# Editing a minibinder against CheD

The target was a probable CheD, a bacterial enzyme of the kind that deamidates glutamines on chemotaxis receptors. The site combined loops, a patch of neighboring strands and a few helical residues. The binder was a 68-residue protein with three helices.

Target sequence: MRTVRVGIAESGVVVNPDSVTTLGLGSCVGVTLYDERKKIGGMVHVMLPSTELAKGGDFNKSKFADSGVPDLVDQMVRFGADRRRLVAKMAGGAQMFSVGGSGESILKIGSRNVEACRKALVGLGIPIVAEDTGGTWGRTVVLFAESGILEIRAIGRAKNQI

Starting binder: REEEARRIVERVARRGNLDAVSALETILDPMGLLSPEIRRRLRRLKRRFRRRQERDAELAEEMVRESQ

Co-folded model of the target and the binder:
């Protein structure tokens, strides 16, 4: 079995018996897609909610929810997944930048990323079957192509599998 | 606004990770709040948090081994 590592603003696709992981999700959201029949899994490490935040000339689709989620669907289909069978899971989106009383919404990146990823998935007609989002802690996650289980670990917290 | 940026950087230094630092840097730059001082502090934090990422990588390897 190989484990493919996805870094910040990157994506990857794996087939059985391989796995895909991303480390230390903070305000970013790890979005996974899975085709149970084909045993194909994919992951994107979304950093920002919208391409409206793109600096001129930034063509990295995986960095933004509104471009990275559709791009991961396209990658899954190119690997042989059936778009109609895809299910999604999400992890991360922690609130890492909160300051008391300020109310600045641009600094609530974790919740904005979760909402943007949800919007992108709903707009594509892909069901979100589980999520482990929010909070104030970092998460490391692994998606196993054999099972479609997303295992989530955080330092000092119990294991979660969704 | 610049003073608030400093306070947020201090919070990320205490409670953040590489992901949080990278996201913060990307947000502050277009706002004009990524001064040379702030940029230096974020660079140092990235270096520190990158070393910590080894622990996350070891955890991911354990998760894979335990699934076998």
């Amino acid at each position: 079995m190989r484990t493919v590592r996805v870094g910040i603003a990157e994506s990857g696709v794996v087939v059985n018996p391989d796995s895909v992981t991303t480390l230390g999700l903070g305000s970013c959201v790890g979005v996974t897609l899975y085709d149970e029949r084909k045993k194909i899994g994919g992951m994107v490490h979304v950093m920002l909610p919208s391409t409206e935040l793109a600096k001129g000339g930034d063509f990295n689709k995986s960095k933004f929810a509104d471009s990275g989620v559709p791009d991961l669907v396209d990658q899954m289909v190119r690997f042989g997944a059936d778009r109609r069978r895809l299910v999604a899971k999400m992890a991360g989106g922690a609130q890492m930048f909160s300051v008391g009383g300020s109310g600045e919404s641009i600094l609530k990146i974790g919740s904005r990323n979760v909402e943007a990823c949800r919007k992108a998935l709903v707009g594509l007609g892909i069901p979100i079957v589980a999520e482990d989002t929010g909070g104030t802690w970092g998460r490391t996650v692994v998606l196993f192509a054999e099972s479609g289980i997303l295992e989530i670990r955080a330092i000092g917290r119990a294991k979660n599998q969704i | 606004r610049e003073e608030e940026a400093r306070r947020i950087v201090e919070r990320v230094a205490r409670r953040g990770n590489l992901d949080a630092v990278s996201a913060l840097e990307t947000i502050l730059d277009p706002m004009g709040l990524l001064s040379p001082e702030i940029r230096r502090r974020l660079r140092r934090l990235k270096r520190r948090f990158r070393r910590r990422q080894e622990r996350d990588a070891e955890l991911a390897e354990e998760m894979v081994r335990e699934s076998q």

All structures and outcomes here were computed, so they are forecasts of binding rather than measurements. Each design was made from, and compared with, the best one so far, called the working design.

## The Phe97 loop and the start of helix 2

The first design, R11A, left predicted affinity about the same. In the binder's first helix, Arg11 had rested against the target's Ser98 and hydrogen-bonded to its backbone. Alanine gave that up and touched nearby Phe97 instead, suggesting that the hydrogen bond was replaceable.

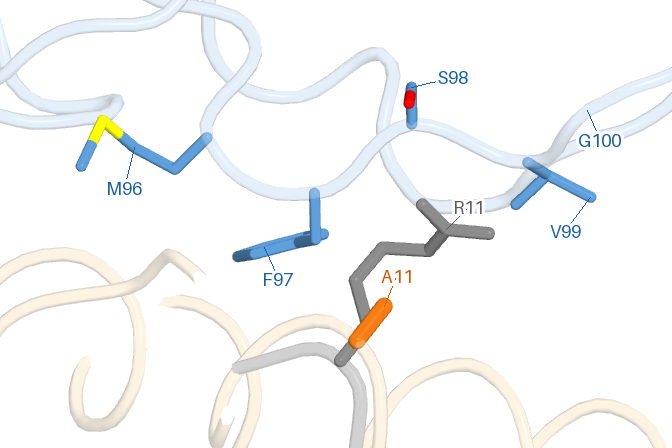
R11A beside the target's Phe97, Ser98 and Val99, with the old side chain gray, the new one orange and target residues blue. Here and below, any dashes link polar atoms that lie close in one sampled model; the description keeps to bonds found in a majority of the models.

V12L/A23N also ranked about level. In helix 1, leucine lay against the target's Phe97 just as valine had. In helix 2, Ala23 had only grazed the target, whereas asparagine met Ser27 and Ile109 and hydrogen-bonded to the Met47 backbone. Burying an amide costs it bonds to water, which may have offset the gain. Neither edit was kept.

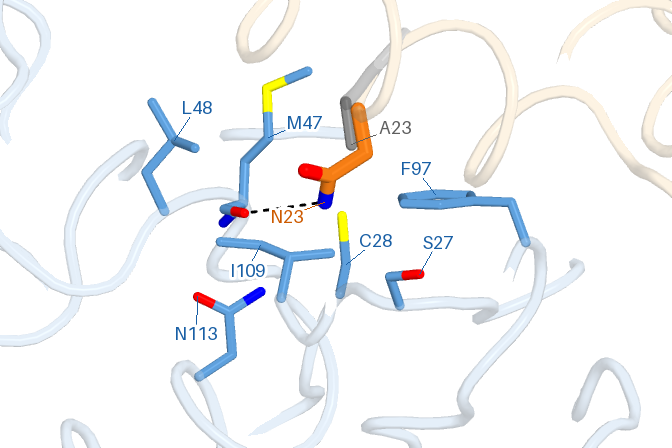
A23N among the target's Ser27, Met47 and Ile109.

With I27Y/M63H, the modelled interaction got weaker. Tyrosine in helix 2 retained isoleucine's contacts with the target's Leu48 and Ile109 and added Leu53. In helix 3, Met63 had nestled against the target's strands at Thr140 to Val142 and Glu151 to Arg153. Histidine hydrogen-bonded to Glu151 and Arg153 but lost the rest. Giving up that flexible, greasy fit was a plausible cause, though the edits were not tested apart.

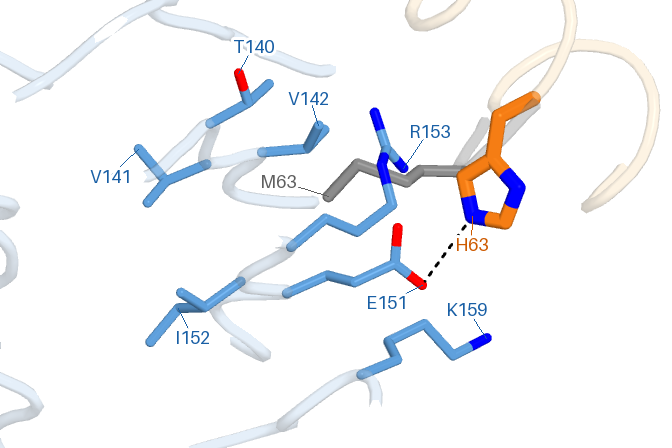
M63H against the target's Thr140 to Val142 and Glu151 to Arg153.

D19P/A20V ranked far worse. Near the start of helix 2, Asp19 had hydrogen-bonded to the target's His45 and the backbone of Gly26, Ser27 and Cys28, while Ala20 lay against Met96 and Phe97. The variant could not be placed on the target with confidence. Proline cannot reproduce a carboxylate's hydrogen bonds, but valine's bulk may also have contributed.

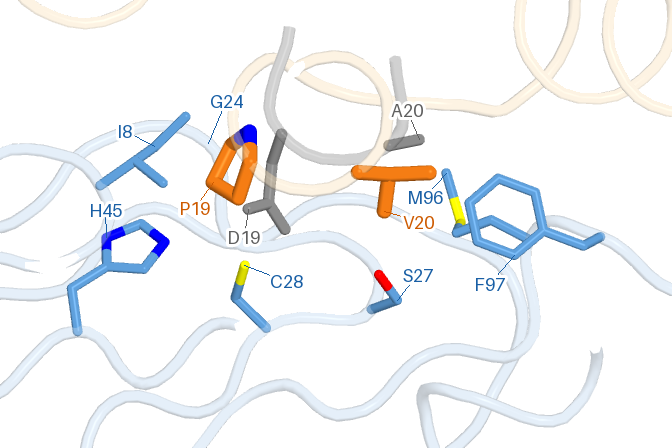
D19P/A20V laid onto the earlier design's pose, near the target's Ser27, Cys28, His45 and Phe97.

## The strand edge and the loop around Ser27

A57V made no real difference to predicted binding. Both side chains, in helix 3, only brushed the target's Arg5 and Leu23, so the extra carbon apparently had little to hold. Alanine stayed.

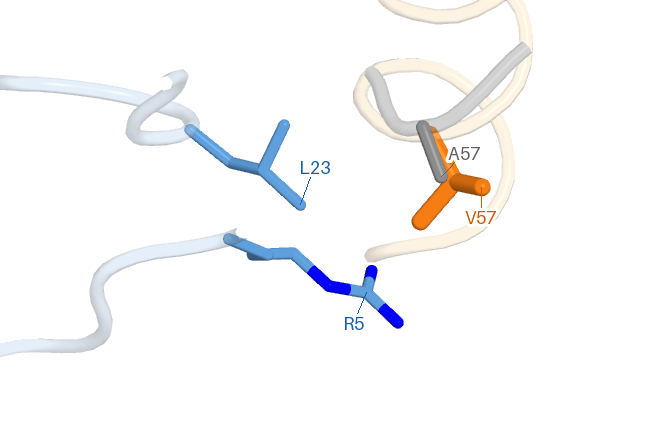
A57V near the target's Arg5 and Leu23.

A20E brought a large increase in predicted affinity. Glutamate preserved alanine's contacts with the target's Met96 and Phe97 and added hydrogen bonds to both the side chain and backbone of Ser27. Its carbon stem seemed to suit the hydrophobic neighbors while its carboxylate reached the loop already held by the binder's Asp19. This became the working design.

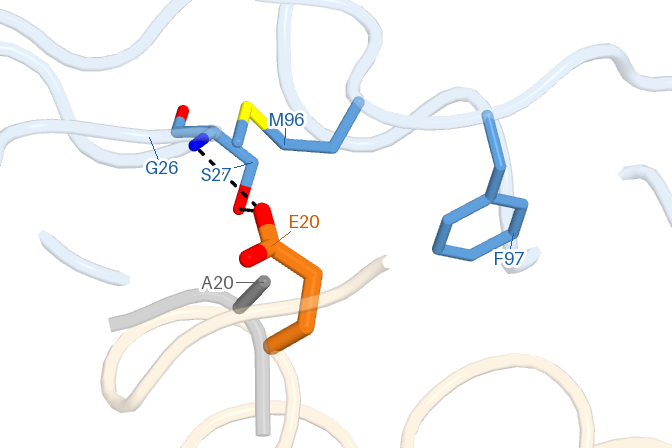
A20E among the target's Gly26, Ser27, Met96 and Phe97.

After D19V, predicted binding was far weaker. Valine removed the carboxylate that had bonded to the target's His45 and the Gly26 and Cys28 backbone, and no reliable arrangement of the complex emerged. Loop backbone NH groups are natural partners for aspartate, and neither valine nor proline can satisfy them with its side chain. This time the loss traced to position 19 alone.

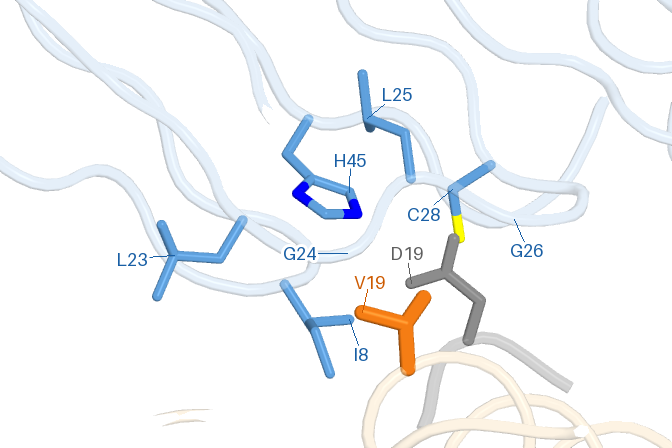
D19V beside the target's Gly26, Cys28 and His45.

## Helix 1 and the Leu53 flank

R11A/P30Y strengthened the modelled interaction. Arg11, which by then had a salt bridge to the target's Glu104 as well as its Ser98 hydrogen bond, became an alanine that hardly reached the target. At the far end of helix 2, Pro30 had lacked a steady contact, while tyrosine laid its ring against the target's Leu53. R11A had been neutral earlier, making tyrosine the likelier contributor, but that test had used a different background. Both edits joined the working design.

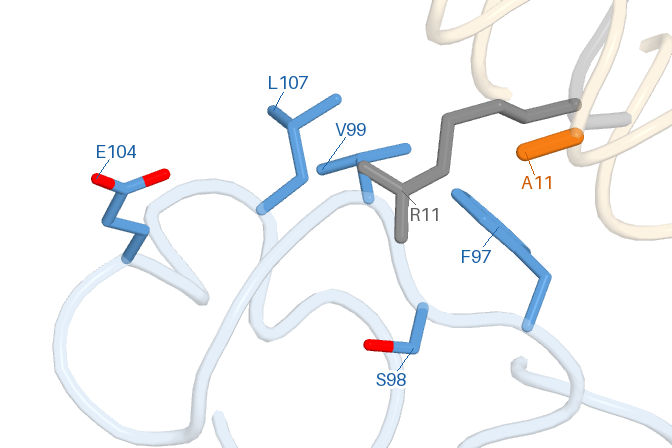
R11A near the target's Phe97, Ser98, Val99 and Glu104.

Predicted affinity held steady with R15G. Arg15, late in helix 1, had leaned on the target's Phe97, which glycine merely skimmed. Other binder residues already covered that ring, perhaps making the arginine dispensable. The edit was not adopted.

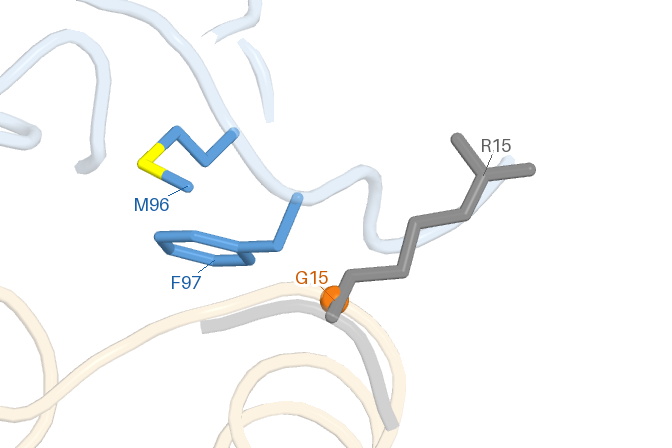
R15G next to the target's Met96 and Phe97.

The pair A11V/R15V was expected to hurt binding. Both valines touched the target's Phe97, a new contact for position 11 and a retained one for position 15, while the binder's Glu20 lost its packing against Ser27. Valine branches close to the backbone and is a poorer helix former than alanine or arginine, so the pair may have unsettled helix 1.

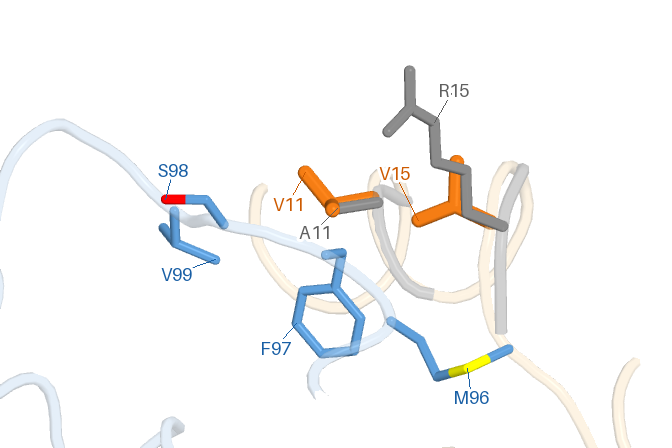
A11V/R15V along the target's Met96, Phe97, Ser98 and Val99.

## Helix 2 and the Ile155 rim

E20P decreased predicted affinity sharply. Proline still met the target's Met96 and Phe97, but glutamate's hydrogen bonds to Ser27 vanished. The binder's Asp19 picked up a bond to the Ser27 backbone, evidently without making up the loss. Hydrophobic contact alone appeared insufficient, and proline's rigid ring may have added strain.

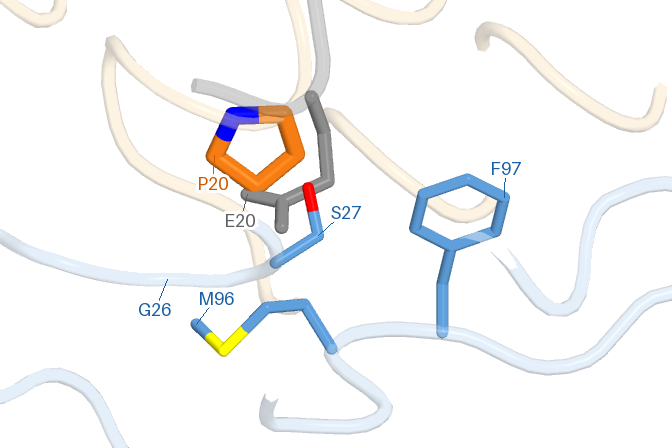
E20P facing the target's Ser27, Met96 and Phe97.

For R15G/R55E, the ranking was essentially unchanged. Glycine again loosened the contact with the target's Phe97. In helix 3, Arg55 had rested on the target's Ile155, and glutamate found no lasting partner. Tolerance of a charge reversal suggested a peripheral position. Both arginines stayed.

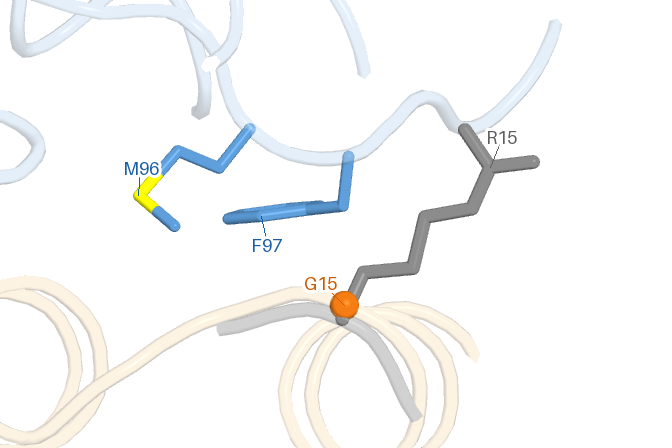
R15G beside the target's Met96 and Phe97.

The modelled interaction became much weaker with G16V/T26W. Gly16, in the binder's first loop, had grazed the target's Met96, and valine made no stable contact. In helix 2, Thr26 had touched the target's Leu48 and hydrogen-bonded to Lys63. Tryptophan lost that bond but added contacts with Met47 and Lys55 and a bond to the Leu53 backbone. These contacts did not explain so large a drop. Valine may have strained a turn suited to glycine, or tryptophan may have been too bulky.

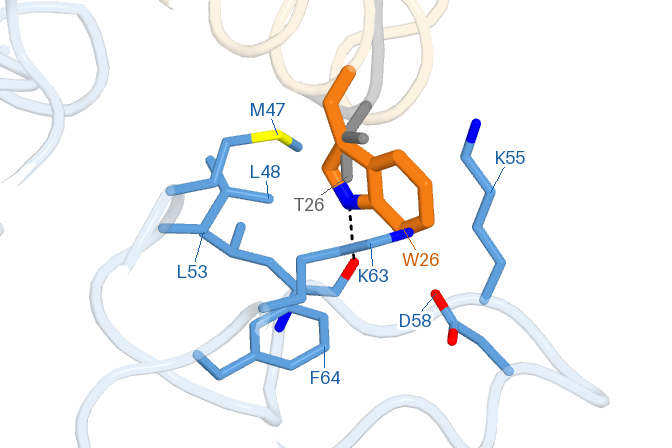
T26W among the target's Met47, Leu48, Leu53, Lys55 and Lys63.

## Helix 3 on the strands

L59V had little effect on predicted binding. Valine lay against the target's Arg153 as leucine had, so the shorter hydrophobic side chain seemed adequate. Leucine remained in the working design.

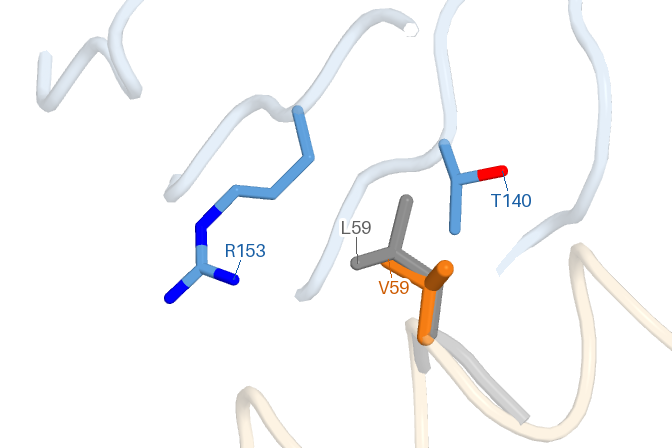
L59V near the target's Thr140 and Arg153.

V64F ranked worse. Valine had fitted against the target's Thr3 and Val142, but phenylalanine sat by Glu151, Arg153 and Lys159. The binder's Arg55, Asp56 and Leu59 all lost contacts, suggesting that the ring was too large for valine's spot and displaced helix 3.

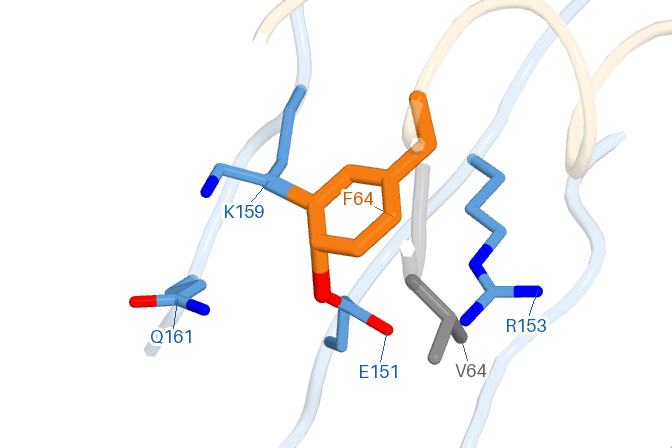
V64F near the target's Glu151, Arg153 and Lys159, with the old binder laid onto the new pose.

## Between Ser27 and Phe97

Predicted binding weakened with A11M/E20M. Met11 reached the target's Phe97, which alanine had only brushed. Met20 also touched Phe97 but lost glutamate's contact with Met96 and its hydrogen bonds to Ser27. Those missing bonds were the likelier cause, consistent with alanine and proline also ranking below glutamate, although Met11 could have played a part.

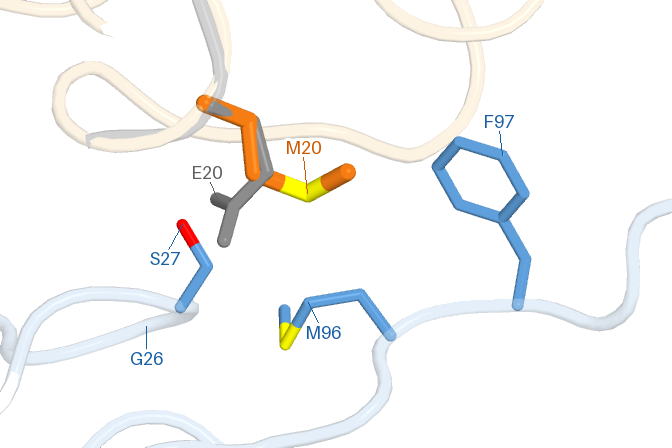
E20M near the target's Ser27, Met96 and Phe97.

## The complete interface

The best design overall carried R11A/A20E/P30Y. It ranked far better than the starting binder, and its interface was predicted with confidence.

Final binder: REEEARRIVEAVARRGNLDEVSALETILDYMGLLSPEIRRRLRRLKRRFRRRQERDAELAEEMVRESQ

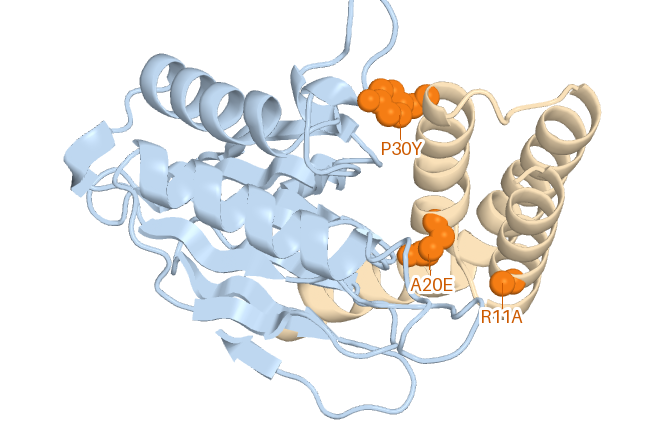
The final complex, with the target pale blue, the binder pale orange and side chains that differ from the start shown as orange spheres.

Above all, the predictions favored two neighboring carboxylates on the binder: Asp19 for the target's His45 and the Gly26 and Cys28 backbone, and Glu20 for Ser27. Every design that replaced either with a nonpolar side chain ranked worse.

Around that polar center, the models favored hydrophobic packing. The binder's Ile8 and Val12 covered the target's Phe97, Ala23 and Ile27 met Leu48 and Ile109, and Tyr30 reached Leu53. On the strands, flexible Met63 and compact Val64 fitted best among the options tried. The binder's Asp29 and Glu66 formed salt bridges with the target's Lys55 and Arg153, though neither was tested.

Binder positions 15, 55, 57 and 59 tolerated some change without a predicted gain. The predictions argued against an aromatic ring at 64 and against the pairs I27Y/M63H, A11V/R15V and G16V/T26W. Extra contacts alone did not reliably raise predicted affinity, and the clearest gain came from pairing a carboxylate with the target's polar loop while preserving the packing around it.